Client: My target is the bacterial peptide methionine sulfoxide reductase MsrB: MDDKKTADDLKARLSPLEYEVTQCSATEPPFRNAFWNHHESGIYVDVVSGEPLFSSTHKFDSGTGWPSFIQPIEPANVTEHADDAYGMRRTEVRSTGADSHLGHVFPDGPGPTGLRYCINSASLRFVPVSKLAEEGYGKYAALFETSK

The starting minibinder is: DEELDRLLKEFAERKSPELASEIRRKLFEKFKKLIEERKKKEGIKLSEKEEFELFDKFNMLAYMALMKGHEVPFMKLAEYLLYRELKRVFRSR

In silico complex, binder last:
């Protein structure tokens, strides 16, 4: 694979912020990003590959100004990496397929996992429930069904 | 900061997710104010890349506040770390 050609394709396809976040591990501004206060039902997929990463059903308001999730939608679709920044160890989260930088996971979250996946909106594309089947994500529709 | 210190002590006692979110939000507000005050005092403007690096640092500081903020004068520590980071950025120019 020609790495120069791939990088040029990504720069042409991604916004500058999306490229800087996913390919260069930048952190977007808190409280000024697409999904920090986003509450619509659906899933979040990798902006590069379209692989499913998070569900709105796992999203919570962390107070940080970035979208936060208690777990990935598919554990196999994310990878975790040690990250020693600022004299402290963090756990970086990347997508498995595209190897996009997504953000970090912290053990200070709510619910049964105790985890907070703190994710950059610029790494994500949102697919609302009404578009799941159309876009090939129909298997996740069951997450949003109301039991009677 | 009296209110933040109180919230950190309360969190140490009852570990509620809602309280954690409130603490994180208040820390961001204070961190933002500290950045703006230092930019005025130092007479400098940060590039987007420099701001991204500070945002990363803040996310780690928010985690530290929940883990140890009731044990130390956390806001004084946070101000010191911010000051050092801004001086590092200024010196690299």
């Amino acid at each position: 694979m020609d790495d120069k050609k791939t990088a040029d394709d990504l720069k042409a396809r991604l916004s500058p912020l999306e490229y800087e976040v996913t390919q260069c591990s930048a952190t977007e501004p808190p409280f000024r990003n697409a999904f920090w206060n986003h509450h619509e039902s659906g899933i979040y997929v990798d902006v590069v590959s379209g692989e499913p990463l998070f569900s709105s059903t796992h999203k919570f308001d962390s107070g940080t100004g970035w979208p936060s999730f208690i777990q990935p939608i598919e554990p196999a679709n994310v990878t975790e990496h040690a990250d020693d920044a600022y004299g402290m160890r963090r756990t970086e989260v990347r997508s498995t397929g595209a190897d996009s930088h997504l953000g970090h996971v912290f053990p200070d979250g709510p619910g049964p996992t105790g985890l907070r996946y703190c994710i950059n909106s610029a790494s994500l594309r949102f697919v609302p429930v009404s578009k799941l089947a159309e876009e090939g994500y129909g298997k996740y529709a069951a997450l949003f069904e109301t039991s009677k | 900061d009296e209110e933040l210190d109180r919230l950190l002590k309360e969190f140490a006692e009852r570990k509620s997710p809602e309280l954690a979110s409130e603490i994180r939000r208040k820390l961001f507000e204070k961190f933002k104010k500290l950045i703006e005050e230092r930019k005025k005092k130092e007479g400098i403007k940060l590039s987007e890349k420099e701001e991204f690096e500070l945002f990363d640092k803040f996310n780690m500081l928010a985690y530290m506040a929940l883990m140890k903020g009731h044990e130390v004068p956390f806001m004084k520590l946070a101000e010191y770390l911010l000051y050092r980071e801004l001086k590092r950025v200024f010196r690299s120019r």

Where does it sit?

Consultant: Its second and third helices lie across a surface made mostly of loops. There the target presents P30, W66, Y86, M88 and F106, alongside the charged R90, D108 and R116. The complexes are models, and every binding outcome is a prediction drawn from them.

Client: What does K57F do in the binder's third helix?

Consultant: It ranks better than the start and becomes the running best. Both side chains rest against target Y86, but a phenyl ring probably makes a better partner for tyrosine than a flexible, charged lysine does. Binder F28 loses its contact with target F31.

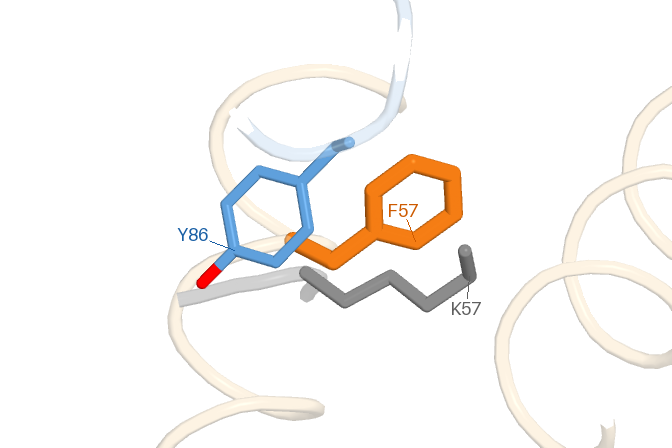
K57F beside target Y86, with the old side chain gray, the new one orange and target residues blue. Only one of the repeated predictions is pictured each time, with dashes for its possible hydrogen bonds; the text follows the consensus of the predictions, so the two can differ.

Client: With F57 kept, how does K49Y+Y63K fare?

Consultant: It ranks far worse, with no reliable placement on the target. Binder K49 only grazes target E20, whereas Y63 lies against target F106, P107 and D108. Losing that aromatic packing is the likelier cause, though the two mutations are not separated.

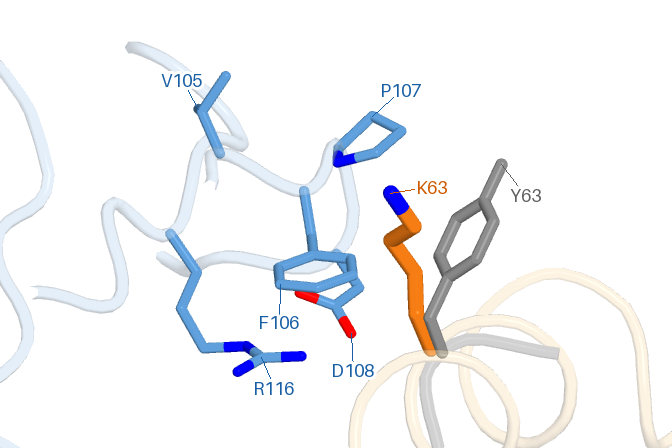
Y63K overlaid on the earlier pose, near target F106, P107 and D108.

Client: And S21L+N59H?

Consultant: That pair is predicted to be very damaging. Binder S21 hydrogen-bonds to the backbone of target D61, while N59 fits against target W66 and F106 and hydrogen-bonds to R116. Leucine has no hydroxyl and histidine needs more room, so either could be responsible. The new arrangement is too uncertain to tell.

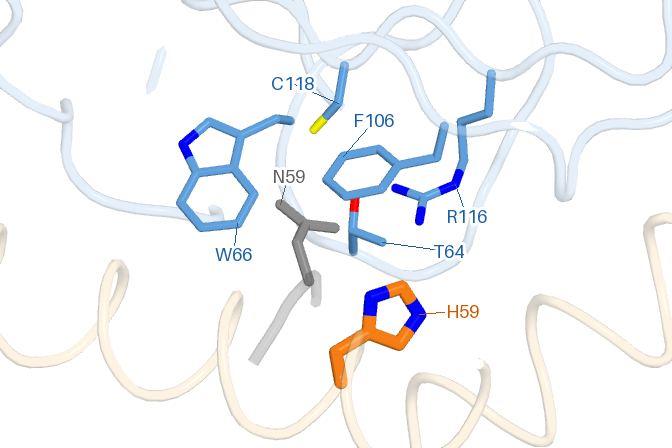
N59H overlaid on the earlier pose, among target W66, F106 and R116.

Client: What about F55I, which stays hydrophobic?

Consultant: It comes out far behind in the prediction. Binder F55 meets target P30 and W66, whose rings suit a flat aromatic face. The shorter, branched isoleucine probably cannot cover both, although there is no dependable model of its position.

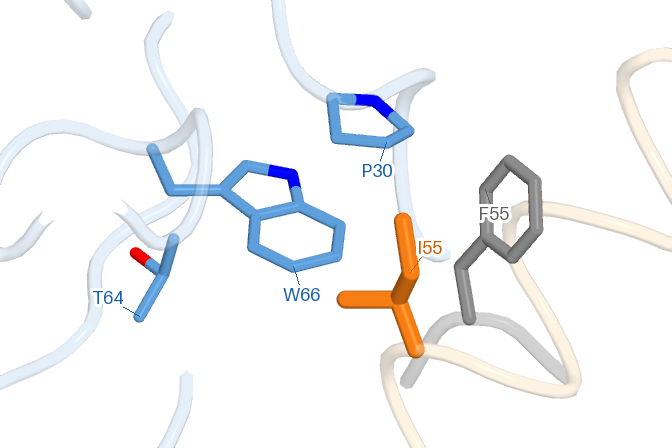
F55I near target P30, T64 and W66.

Client: How does N59D compare?

Consultant: It is computed to be strongly unfavorable. Aspartate still touches target W66 and F106, and trades the hydrogen bond to R116 for a salt bridge with R90. Other contacts shift, with binder F28 leaving target T64 and W66 for F31. Burying a charge beside aromatic rings may cost more than the salt bridge returns.

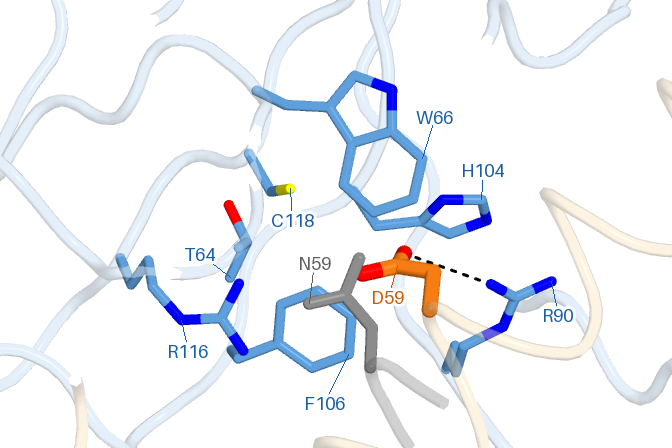
N59D among target W66, R90, F106 and R116.

Client: What happens with F55L?

Consultant: This design ranks worse. Leucine keeps the contact with target P30 but loses W66, and a new salt bridge between binder R25 and target D61 does not make up the difference. Together with F55I, this suggests that the position needs phenylalanine's reach and flat shape.

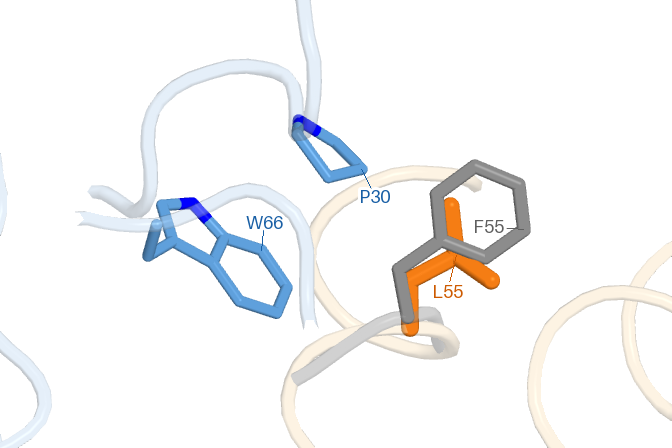
F55L beside target P30 and W66.

Client: And R24H, in the second helix?

Consultant: It is predicted to be advantageous, and joins F57 in the running best. Arginine hydrogen-bonds to the backbone of target S62 and D108 and forms a salt bridge with D108, but sits close to the target's positive R116. Histidine gives up those bonds while staying against target G63 and T64. Relief of charge repulsion may outweigh the loss, and binder R25 and F28 also gain contact with target F31.

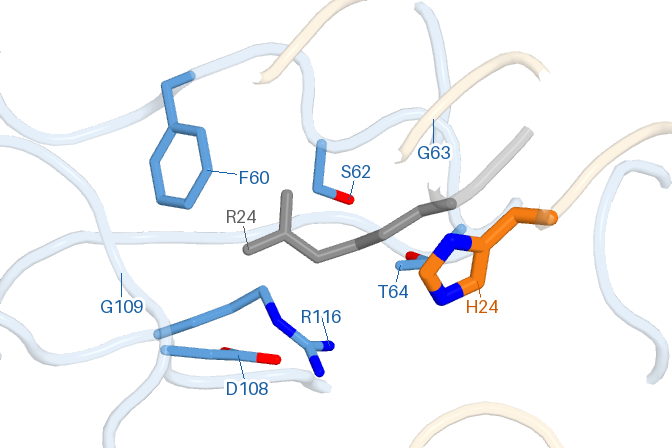
R24H near target S62, G63, T64, D108 and R116.

Client: What does F11Y do?

Consultant: It is predicted to be tolerated, ranking about the same, and is not carried forward. Neither residue at this first-helix position makes a lasting contact with the target.

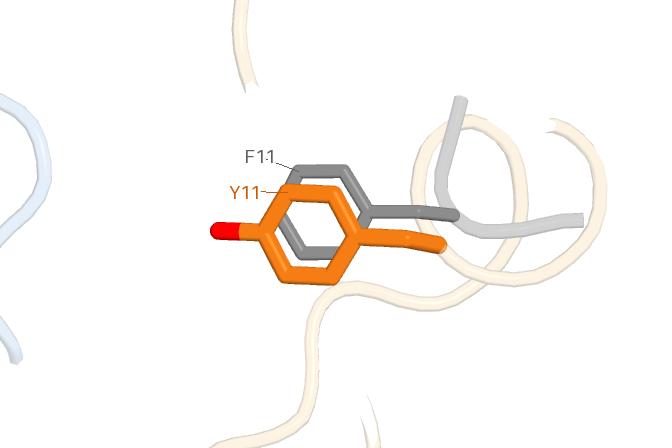
F11Y, with no target residue close enough to draw.

Client: How about D56I+E85Y?

Consultant: The design is expected to be a much weaker binder, and its placement is unresolved. Binder D56 hydrogen-bonds to target T27 and Y86 and forms a salt bridge with R90, none of which an isoleucine side chain can do. E85, in the binder's fourth helix, only brushes Y86. I suspect D56I, but this pair alone cannot establish that.

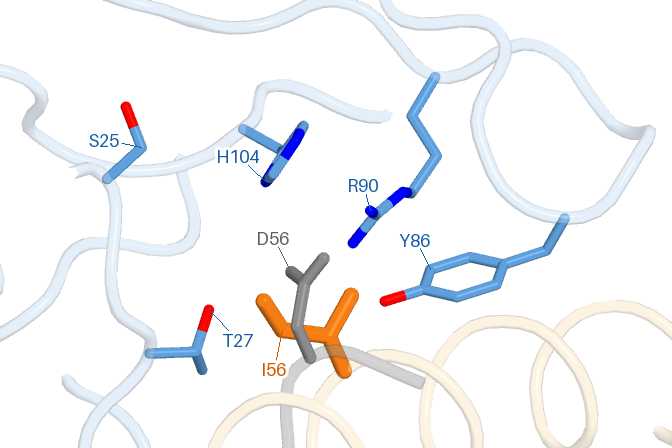
D56I overlaid on the earlier pose, near target T27, Y86 and R90.

Client: And F52N?

Consultant: It ranks far worse, without a trustworthy bound arrangement. Binder F52 spans target L17, E20 and A26. A small, polar asparagine would probably leave the nonpolar parts of that patch uncovered.

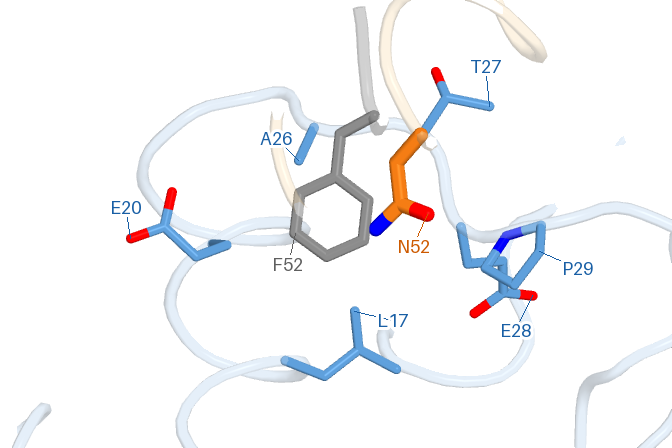
F52N overlaid on the earlier pose, near target L17, E20 and A26.

Client: What comes of H24R+N59I?

Consultant: It falls far behind in the prediction, and no clear pose emerges. In the running best, H24 touches target G63 and T64, while N59 touches W66 and now hydrogen-bonds to target R90. Restoring arginine simply recreates the earlier K57F design, which does dock, so N59I is implicated. Isoleucine presumably cannot replace the amide's hydrogen bonding.

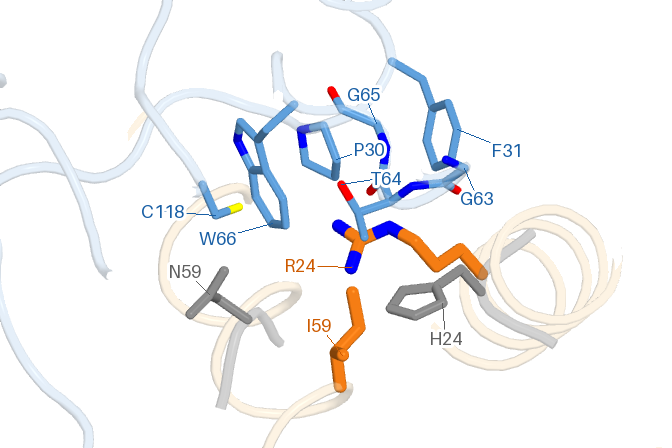
H24R+N59I overlaid on the earlier pose, near target G63, T64 and W66.

Client: What about F58I?

Consultant: It is computed to be highly unfavorable. Binder F58 lies against target P30 and W66, and the isoleucine design has no well-defined position on the target. Reduced ring packing is a possible reason, at least in this sequence context.

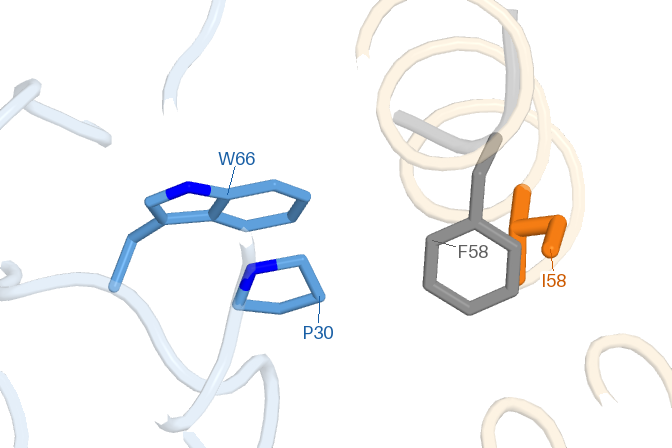
F58I beside target P30 and W66.

Client: And M64L?

Consultant: It ranks about level, so the running best keeps M64. Methionine rests on target M88, which leucine only skims. That contact seems to have some slack.

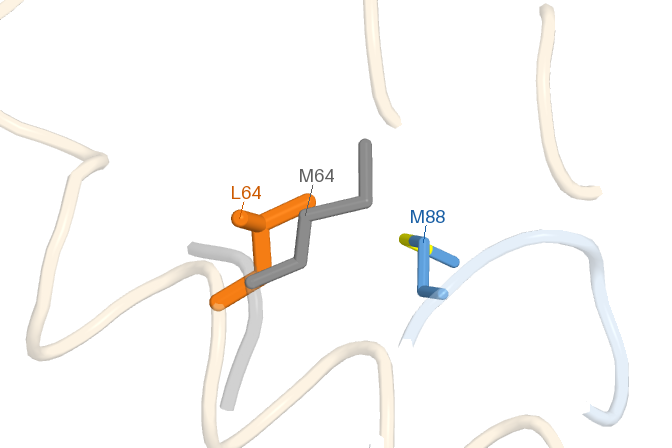
M64L beside target M88.

Client: How does D56A fare?

Consultant: It is predicted to be severely damaging, leaving the pose uncertain. Alanine removes the carboxylate that links target T27, Y86 and R90. Since it adds no bulk and comes alone, it points to that polar network as something the interface depends on.

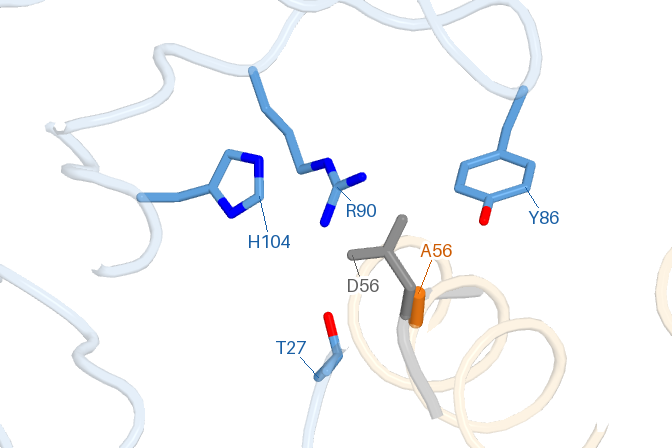
D56A overlaid on the earlier pose, near target T27, Y86 and R90.

Client: What about F58I+M67K?

Consultant: It comes out ahead in the prediction and becomes the running best. I58 only grazes target P30 and W66, where phenylalanine packs, and K67 brushes target M88 as lightly as methionine does. Elsewhere, binder P17 gains contact with target G109 and P110, and H24 hydrogen-bonds to the backbone of target S62.

Since F58I alone ranks far worse, M67K makes the difference in this context, and the ring at 58 is not indispensable. The local contacts do not explain why, and the effect of M67K alone is unknown.

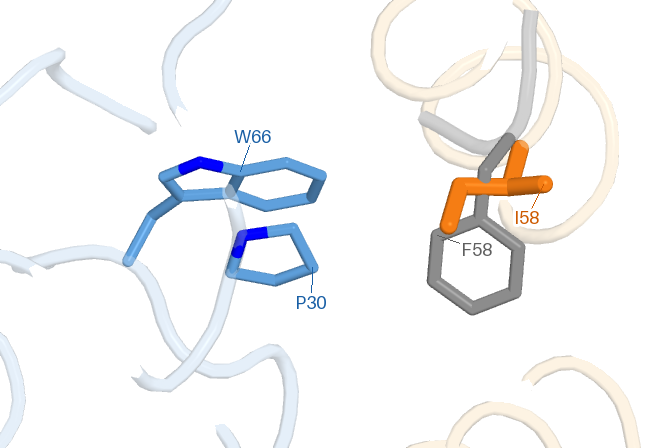
F58I, from F58I+M67K, beside target P30 and W66.

Client: Which design is best overall?

Consultant: The one carrying R24H+K57F+F58I+M67K, which ranks far better than the start and has a confidently predicted interface: DEELDRLLKEFAERKSPELASEIHRKLFEKFKKLIEERKKKEGIKLSEKEEFELFDFINMLAYMALKKGHEVPFMKLAEYLLYRELKRVFRSR

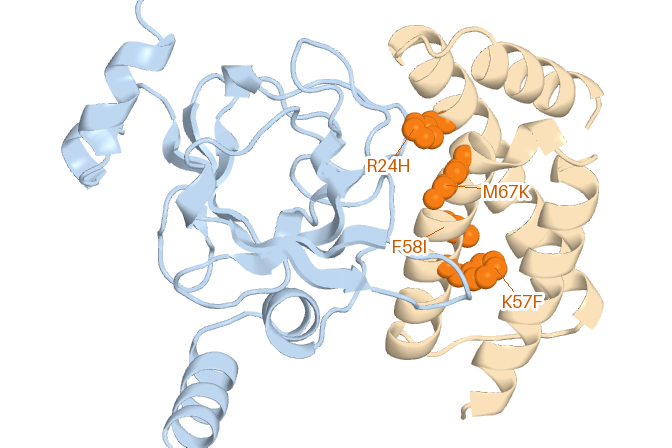
The whole final complex, with the target pale blue, the binder pale orange and side chains that differ from the start as orange spheres.

Client: So what does this target want from a binder?

Consultant: The predictions favor a third helix that surrounds two precise polar contacts with aromatic rings. Binder D56 links target T27, Y86 and R90, and N59 supplies a small, neutral amide beside target W66. Around them, they favor F52 on target L17 and A26, F55 by P30, F57 on Y86 and probably Y63 on F106. On the second helix, histidine is preferred to arginine at 24, near target R116.

Binder positions 11 and 64 accept the conservative mutations tried, while isoleucine at 58 is favored only alongside K67. The predictions argue against removing the carboxylate at 56, putting an acidic or hydrophobic residue at 59, or replacing the rings at 52 and 55 with smaller side chains.